Researcher: The target is a putative polysaccharide deacetylase family protein from Desulfovibrionaceae: MENGTTTYEGWIYGIGEWQYSKISKLLKSAFPDVSYEYLDDNTGTVWISGPSPMFEEDEDNLLATFDLVADQIIESGKGVLLSKKWDNHGSVELKSYEFGSKTWTQKDFQLGA

The starting antibody Fv, numbered sequentially along its heavy (HC) and light (LC) chains, is: VH: QVQLVQSGAEVKKPGSSVKVSCKASGGTKNSSIVSWVRQAPGQGLEWMGWILHGFSFKNYAQKFQGRVIITADESSNTAYMELNSLKSEDTAVYYCAKNQRDTDSEEYEGVRGEFHIWGQGTMVTVSS VL: DIVLTQTPLSLPVSLGDQASISCRSSQSSDDSYGDEGAHWYLQKPGQSPKLLIYKASNRYSGVPDRFSGSGSGTDFTLKISRVEAEDLGVYFCSQAETFYTTTFGAGTKLELK

A model of the two together, with the target as the first chain:
């Protein structure tokens, strides 16, 4: 987890097994560790972790990926994904992405050294 | 503002293939989903499929499954639609279209199926 | 697959008239993933379609306020309070299902009497 590498960790509840089967390849291309916890046909939880340097210079693809994932979340669903990135000055850029059905929001934090 | 510029008109024989290009310009390099829609003369709009730029992640309309191939070239910011085994009923104007996403946004409010930006269209004529 | 039925297919008007166009979906998208709403486009002769209304009632940027959309579930309506010459053309409704599978209505031609 070094300079320039962004790491992600979190979960998204409310993705059905059919929807997960349609997006799982995308998610596994974007993140090194993705798992799915089945609950029933309309609900399940996607767990995401690990570094994803491929988004470093390609934020539009990250946000488009989040758009597509959010559109798969049932109305009662929710999730959170945290990202961490060290800068060249010893600070950590922390972002949270809070997911709901067909929506997400982000909040940026700067944690100094 | 992003613009979508498509390749020029084509005349094809039945049984051949066509490949239409769609280049995004005037905006960010990495666009969101690019969709393909066609319109036969005097007819309505028909969705063909989409691709998520950068990941080659795609979905096709059932009618075109097995005949359509949608691809993208990230380095040139260009999407492609190839339609194989052409028939006379494939004569149509082919459009690319995309959602416009605000890359500065800290918020997303569902962008399913709304096509904000359209290419100029590419006439493909299949004549026997 | 959803089928969208537009009525009428042809709508002759005089300039200044109010116009109303209906779009009905063969099935509701109102399930665990919520109501997706319909979108509306205008296509003028020789031009690409242009977005007017998204998610049933939201006017797209630059669209005059004489255009309004309403409806939910399976019934959607586009209204033009005072038809102008620039409004003539073919109107299409559309609806997307989960995973961006999009369907268009057959179109309504708004034309002068």
């Amino acid at each position: 987890m070094e300079n320039g590498t962004t790491t992600y960790e979190g979960w998204i509840y409310g993705i059905g097994e059919w929807q997960y089967s349609k997006i799982s390849k995308l998610l596994k291309s974007a993140f090194p560790d993705v798992s799915y916890e089945y609950l029933d046909d309309n609900t399940g939880t996607v767990w995401i972790s690990g570094p994803s340097p491929m988004f470093e210079e390609d934020e539009d693809n990250l946000l488009a990926t989040f758009d597509l994932v959010a559109d798969q979340i049932i109305e009662s669903g929710k999730g959170v994904l945290l990202s961490k990135k060290w800068d060249n000055h010893g600070s950590v850029e922390l972002k949270s992405y809070e997911f709901g059905s067909k929506t997400w929001t982000q909040k940026d934090f700067q944690l100094g050294a | 503002q992003v613009q979508l510029v498509q390749s020029g008109a084509e005349v094809k024989k039945p049984g051949s293939s066509v490949k239409v290009s769609c280049k995004a310009s005037g905006g960010t390099k990495n666009s969101s989903i690019v969709s393909w829609v066609r319109q036969a003369p005097g007819q309505g709009l028909e969705w063909m499929g989409w691709i998520l730029h950068g990941f080659s992640f795609k979905n096709y309309a059932q009618k075109f499954q097995g005949r359509v191939i949608i691809t993208a070239d990230e380095s040139s910011n260009t999407a492609y639609m190839e339609l194989n085994s052409l028939k006379s009923e494939d004569t149509a104007v082919y459009y690319c279209a995309k959602n416009q996403r605000d890359t500065d946004s800290e918020e997303y409010e569902g962008v399913r199926g709304e096509f904000h930006i359209w290419g100029q269209g590419t006439m493909v004529t299949v004549s026997s | 697959d959803i089928v969208l039925t537009q009525t009428p297919l042809s709508l002759p008007v005089s300039l200044g008239d109010q116009a109303s166009i209906s779009c009905r979906s063969s099935q509701s998208s109102d399930d665990s993933y919520g109501d997706e709403g319909a979108h509306w486009y205008l296509q003028k002769p020789g031009q690409s379609p242009k977005l007017l209304i998204y998610k049933a009632s939201n006017r797209y940027s630059g669209v005059p306020d004489r255009f309004s959309g309403s409806g939910s579930g399976t019934d959607f309506t586009l209204k033009i309070s005072r038809v102008e010459a620039e409004d003539l053309g073919v109107y299409f409704c559309s609806q997307a299902e989960t995973f961006y599978t999009t369907t268009f209505g057959a179109g309504t031609k708004l034309e002068l009497k």

Modeller: All structures and effects here are computed predictions, and none is confirmed by experiment.

Researcher: What does HC S105L/Y108H do?

Modeller: HC S105 has no consistent partner, while Y108 rests on target W104. The mutant is predicted to be tolerated, with no gain, so the starting design remains the running best. HC L105 also finds no partner. H108 keeps the tryptophan contact and adds a backbone hydrogen bond with target Q106, suggesting that another ring can serve here.

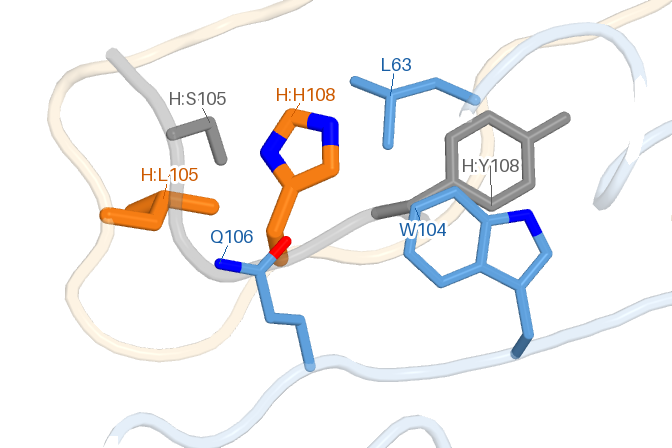
HC S105L/Y108H near target W104 and Q106, with old side chains in gray overlaid on the new pose, new ones in orange and target residues in blue. Throughout, dashed lines are the polar contacts of just the one model drawn; the text follows the consensus of the predictions, so the two can differ.

Researcher: And HC L52Y/LC Y33F?

Modeller: HC L52 touches target L26, and the backbone of LC Y33 hydrogen-bonds to target K102. The pair is predicted to destabilize the complex severely and is dropped. No reliable binding arrangement emerges, so contacts cannot show which replacement is responsible.

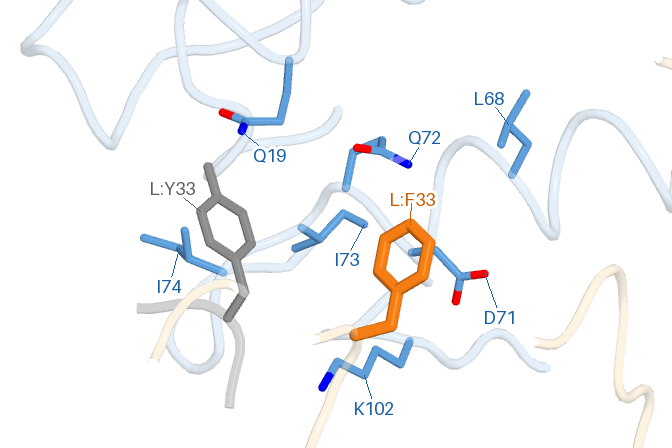
LC Y33F laid onto the earlier pose, near target D71, Q72 and K102.

Researcher: What about HC G54V?

Modeller: This CDR-H2 glycine only grazes target N61. Valine is expected to help, and the mutant becomes the running best. The new side chain sits against N61, probably filling space that glycine leaves empty, although HC L52 loses target L26 and HC F55 loses target N61.

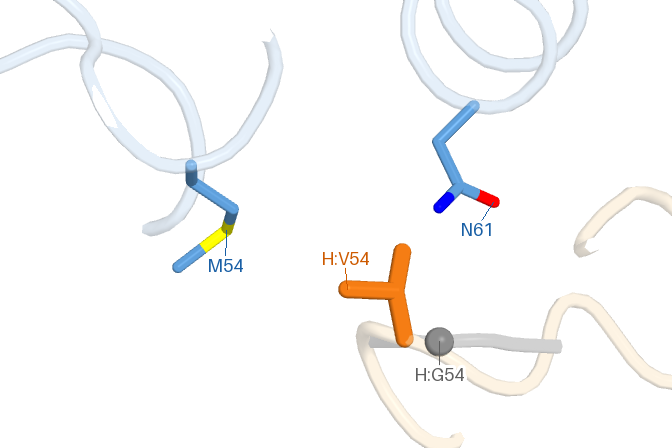
HC G54V beside target M54 and N61.

Researcher: How does HC V111D fare?

Modeller: HC V111, in CDR-H3, hydrogen-bonds through its backbone to target D67. The mutant is predicted to bind more weakly, so valine stays. Aspartate loses that bond and puts a negative charge beside D67. Repulsion plausibly outweighs the new contacts made by LC D30 and T98.

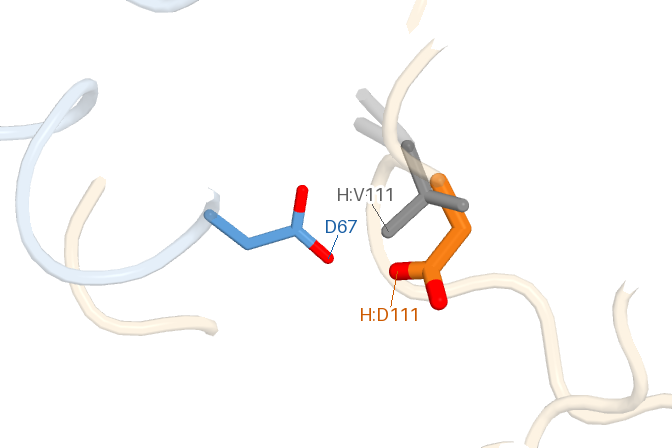
HC V111D beside target D67.

Researcher: What happens with HC R101N/T103D?

Modeller: HC R101 lies against target L63 and forms a salt bridge with D67, while HC T103 has no lasting contact. The pair is expected to hurt badly and is discarded. Its placement is too uncertain to read, but removing a positive charge and adding a negative one probably suits this acidic surface poorly.

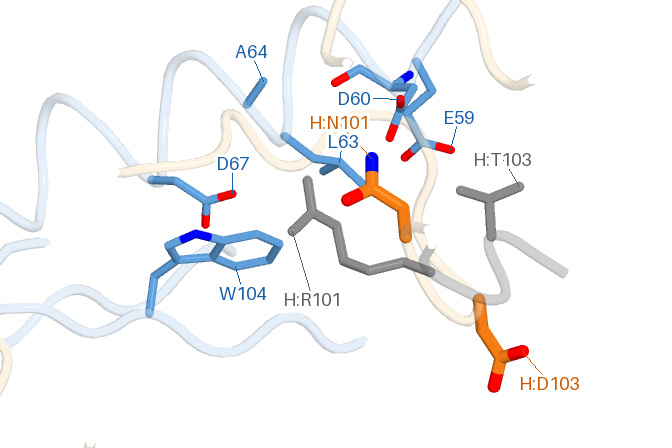
HC R101N/T103D laid onto the earlier pose, near target E59, D60, L63 and D67.

Researcher: And HC Y108V?

Modeller: In the running best, HC Y108 touches target L63, W104 and Q106, pairing backbones with Q106. The replacement is predicted to be neutral, and tyrosine stays. Valine loses L63 but keeps the rest, suggesting that the backbone pairing matters more than the ring.

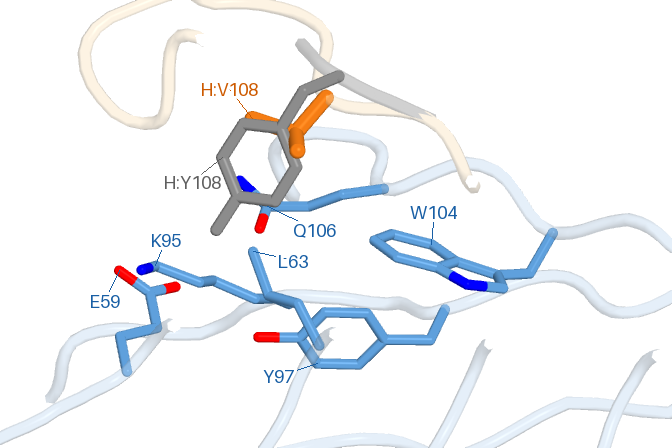
HC Y108V among target L63, W104 and Q106.

Researcher: What does HC R101Y/V111R do?

Modeller: HC R101 holds target L63 and the D67 salt bridge, and HC V111 bonds to D67 through its backbone. Together the replacements are predicted to stabilize the complex, and both enter the running best. HC Y101 nestles among target D60, L63, D67 and W104, hydrogen-bonding to D67 and the A64 backbone. HC R111 keeps its backbone bond, and R112 gains a salt bridge with target D71. The ring's broader fit may explain the gain, but neither replacement is isolated.

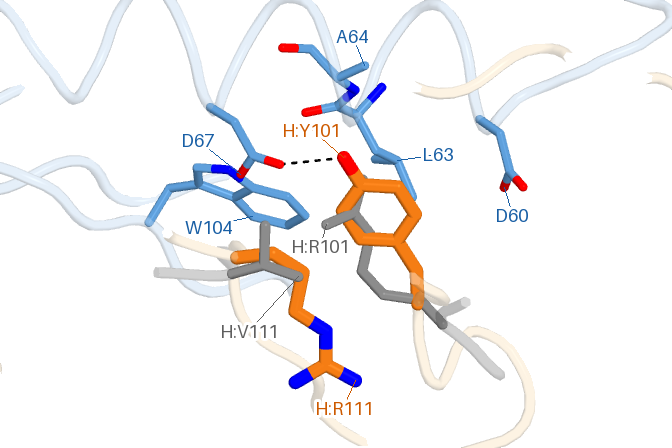
HC R101Y/V111R with target D60, L63, A64, D67 and W104.

Researcher: How about HC R112K?

Modeller: HC R112 pairs with target D71 while lying against the like-charged K102. Lysine is predicted to be damaging, so arginine stays. The lysine only brushes target D67, D71 and K102. Charge alone seems insufficient, and arginine's longer reach and flat tip probably matter.

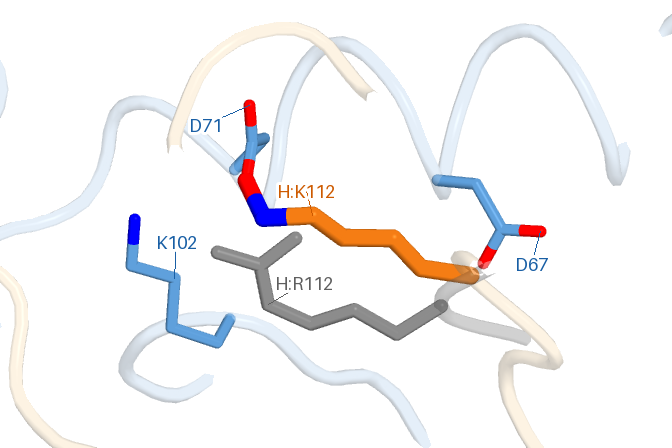
HC R112K near target D67, D71 and K102.

Researcher: And LC F99L?

Modeller: This CDR-L3 phenylalanine leans on target K22, and its backbone bonds to D71. Leucine is expected to hurt and is not kept. It gives up both interactions and settles against target D67, L68 and D71, while HC I33 loses target L68. The smaller side chain may shift how the antibody sits.

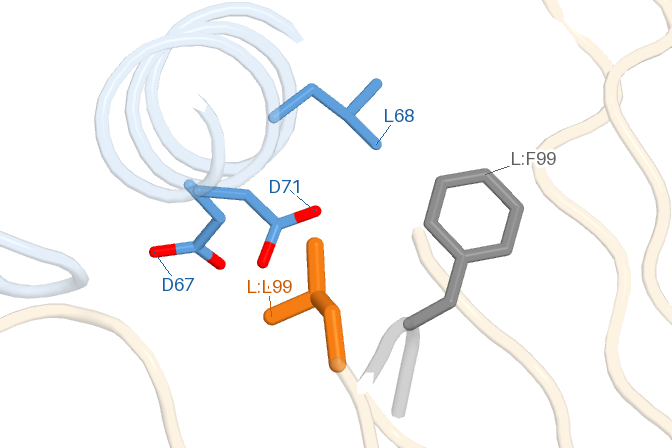
LC F99L near target D67, L68 and D71, with the old binder laid onto the new pose.

Researcher: What comes of HC V54Q/E107T?

Modeller: HC V54 touches target N61. HC E107 touches target T105 and K107, forming a salt bridge with the lysine. This mutant is predicted to bind far more weakly and is set aside. HC Q54 still meets N61 and adds a hydrogen bond, but HC T107 hardly reaches the target. The lost salt bridge is a likely cause, though the glutamine may contribute.

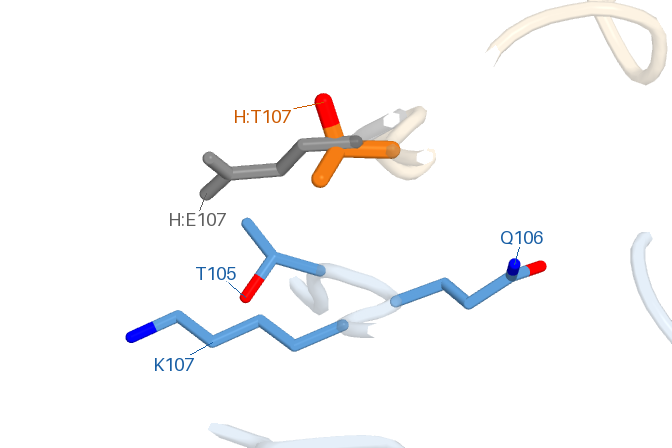
HC E107T beside target T105, Q106 and K107.

Researcher: What about HC Y108V on the current running best?

Modeller: The tyrosine now hydrogen-bonds to target E59 as well as contacting L63, W104 and Q106. Valine is again predicted to be tolerated, and the running best stands. It loses E59 and L63 but retains W104, Q106 and the backbone pairing, so the lost contacts appear dispensable.

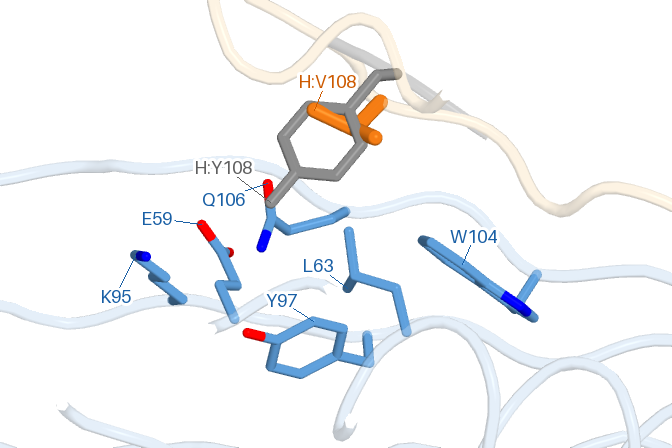
HC Y108V with target E59, L63, W104 and Q106.

Researcher: And HC F55G/Y101R?

Modeller: HC F55 covers target L26, S29, A30, M54 and F55. HC Y101 fits among target D60, L63, D67 and W104, bonding to A64 and D67. The combination is predicted to be highly damaging, so both rings stay. Glycine leaves its largely hydrophobic patch almost bare, and arginine returns to just L63 and the D67 salt bridge. Both losses of packing probably count, in unknown proportions.

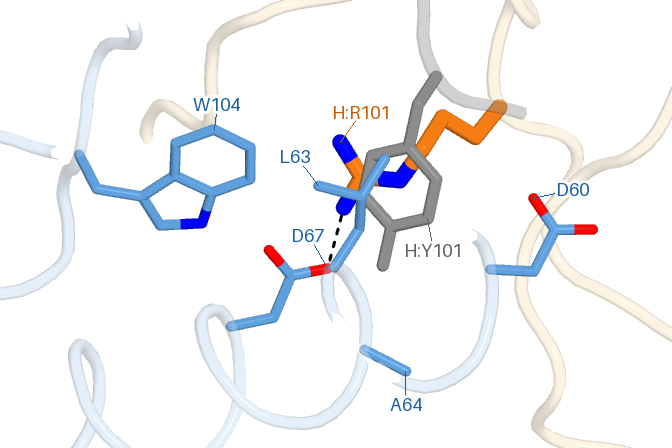
HC Y101R among target D60, L63, A64, D67 and W104.

Researcher: How does HC S31N/T103K fare?

Modeller: HC S31, in CDR-H1, touches and hydrogen-bonds to target D58, while HC T103 skims target E59 and L63. Little change in binding is expected, and neither replacement is kept. HC N31 loses the hydrogen bond, whereas K103 forms a salt bridge with target D60 and touches L63. The loss and gain may cancel.

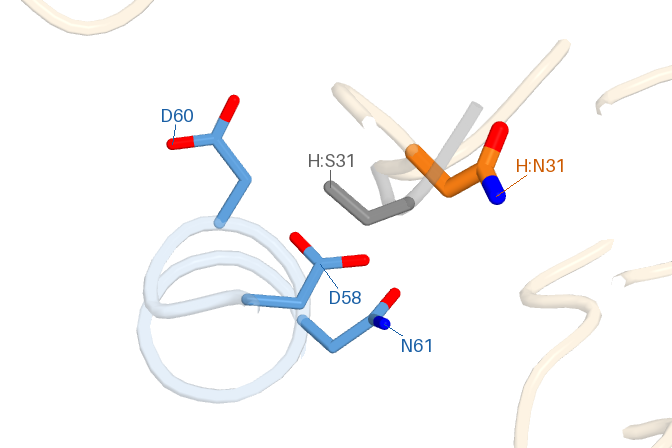
HC S31N near target D58, D60 and N61.

Researcher: What about HC Y101T/LC Y100E?

Modeller: HC Y101 has its packing and hydrogen bonds around target L63, A64 and D67, and LC Y100 lies across target D67, L68 and D71. These replacements are predicted to destabilize the complex greatly and are dropped. There is no dependable pose to inspect, but losing two rings and placing glutamate by two aspartates could both be costly.

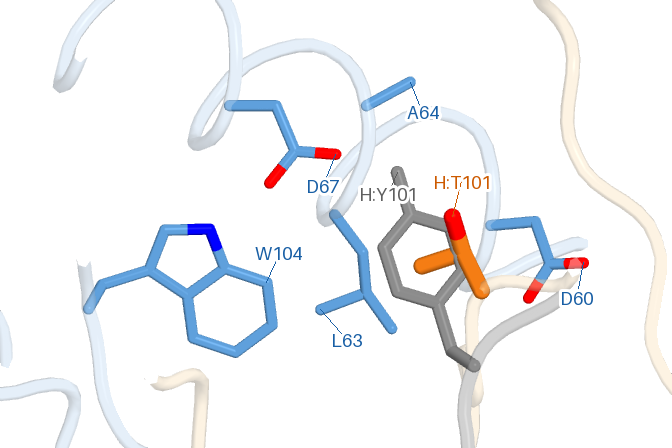
HC Y101T laid onto the earlier pose, near target L63, A64, D67 and W104.

Researcher: And HC S31G/S32G?

Modeller: HC S31 hydrogen-bonds to target D58, and HC S32 scarcely meets target D60 and A64. The pair is predicted to be advantageous and joins the running best. The backbones of HC G31 and G32 bond to target D58 and N61, respectively. HC N30 adds a backbone bond to D58, and HC K98 gains a salt bridge with target D60. Added flexibility may let the loop settle closer, though neither glycine can be credited alone.

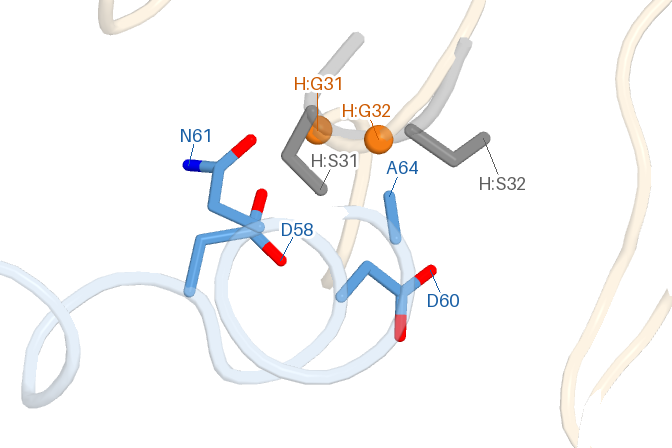
HC S31G/S32G with target D58, D60, N61 and A64.

Researcher: Which design is best overall?

Modeller: The one carrying HC S31G/S32G/G54V/R101Y/V111R. It has a confidently modelled interface and is predicted to bind far more tightly than the start: VH: QVQLVQSGAEVKKPGSSVKVSCKASGGTKNGGIVSWVRQAPGQGLEWMGWILHVFSFKNYAQKFQGRVIITADESSNTAYMELNSLKSEDTAVYYCAKNQYDTDSEEYEGRRGEFHIWGQGTMVTVSS VL: DIVLTQTPLSLPVSLGDQASISCRSSQSSDDSYGDEGAHWYLQKPGQSPKLLIYKASNRYSGVPDRFSGSGSGTDFTLKISRVEAEDLGVYFCSQAETFYTTTFGAGTKLELK

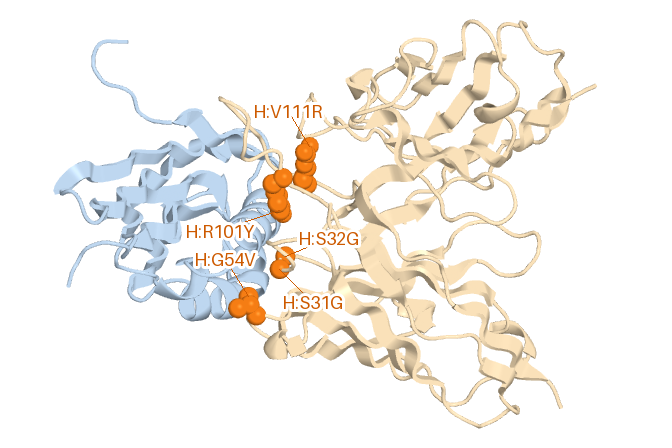
The final complex, with the target in pale blue, the binder in pale orange and side chains that differ from the start as orange spheres.

Researcher: What does this target want from a binder?

Modeller: The predictions favor aromatic side chains against its helices: HC F55 on the patch around target L26 and M54, HC Y101 by target L63 and D67, LC F99 on target K22, and LC Y100 on target L68. HC I33, W50 and F57 also contact L68, though no mutant tests them.

Around that core, they favor valine at HC 54 and glycines at HC 31 and 32, whose backbones reach target D58 and N61. They also favor matched charges: HC K98 with target D60, HC R112 with target D71, and HC E107 with target K107. HC 108 accepts tyrosine, histidine or valine, each able to pair backbones with target Q106.

They disfavor an acidic residue at HC 111 beside target D67, lysine at HC 112 and leucine at LC 99. Stripping the core rings or removing the charge of HC E107 also looks costly, as does HC L52Y/LC Y33F, but that evidence comes only from paired replacements.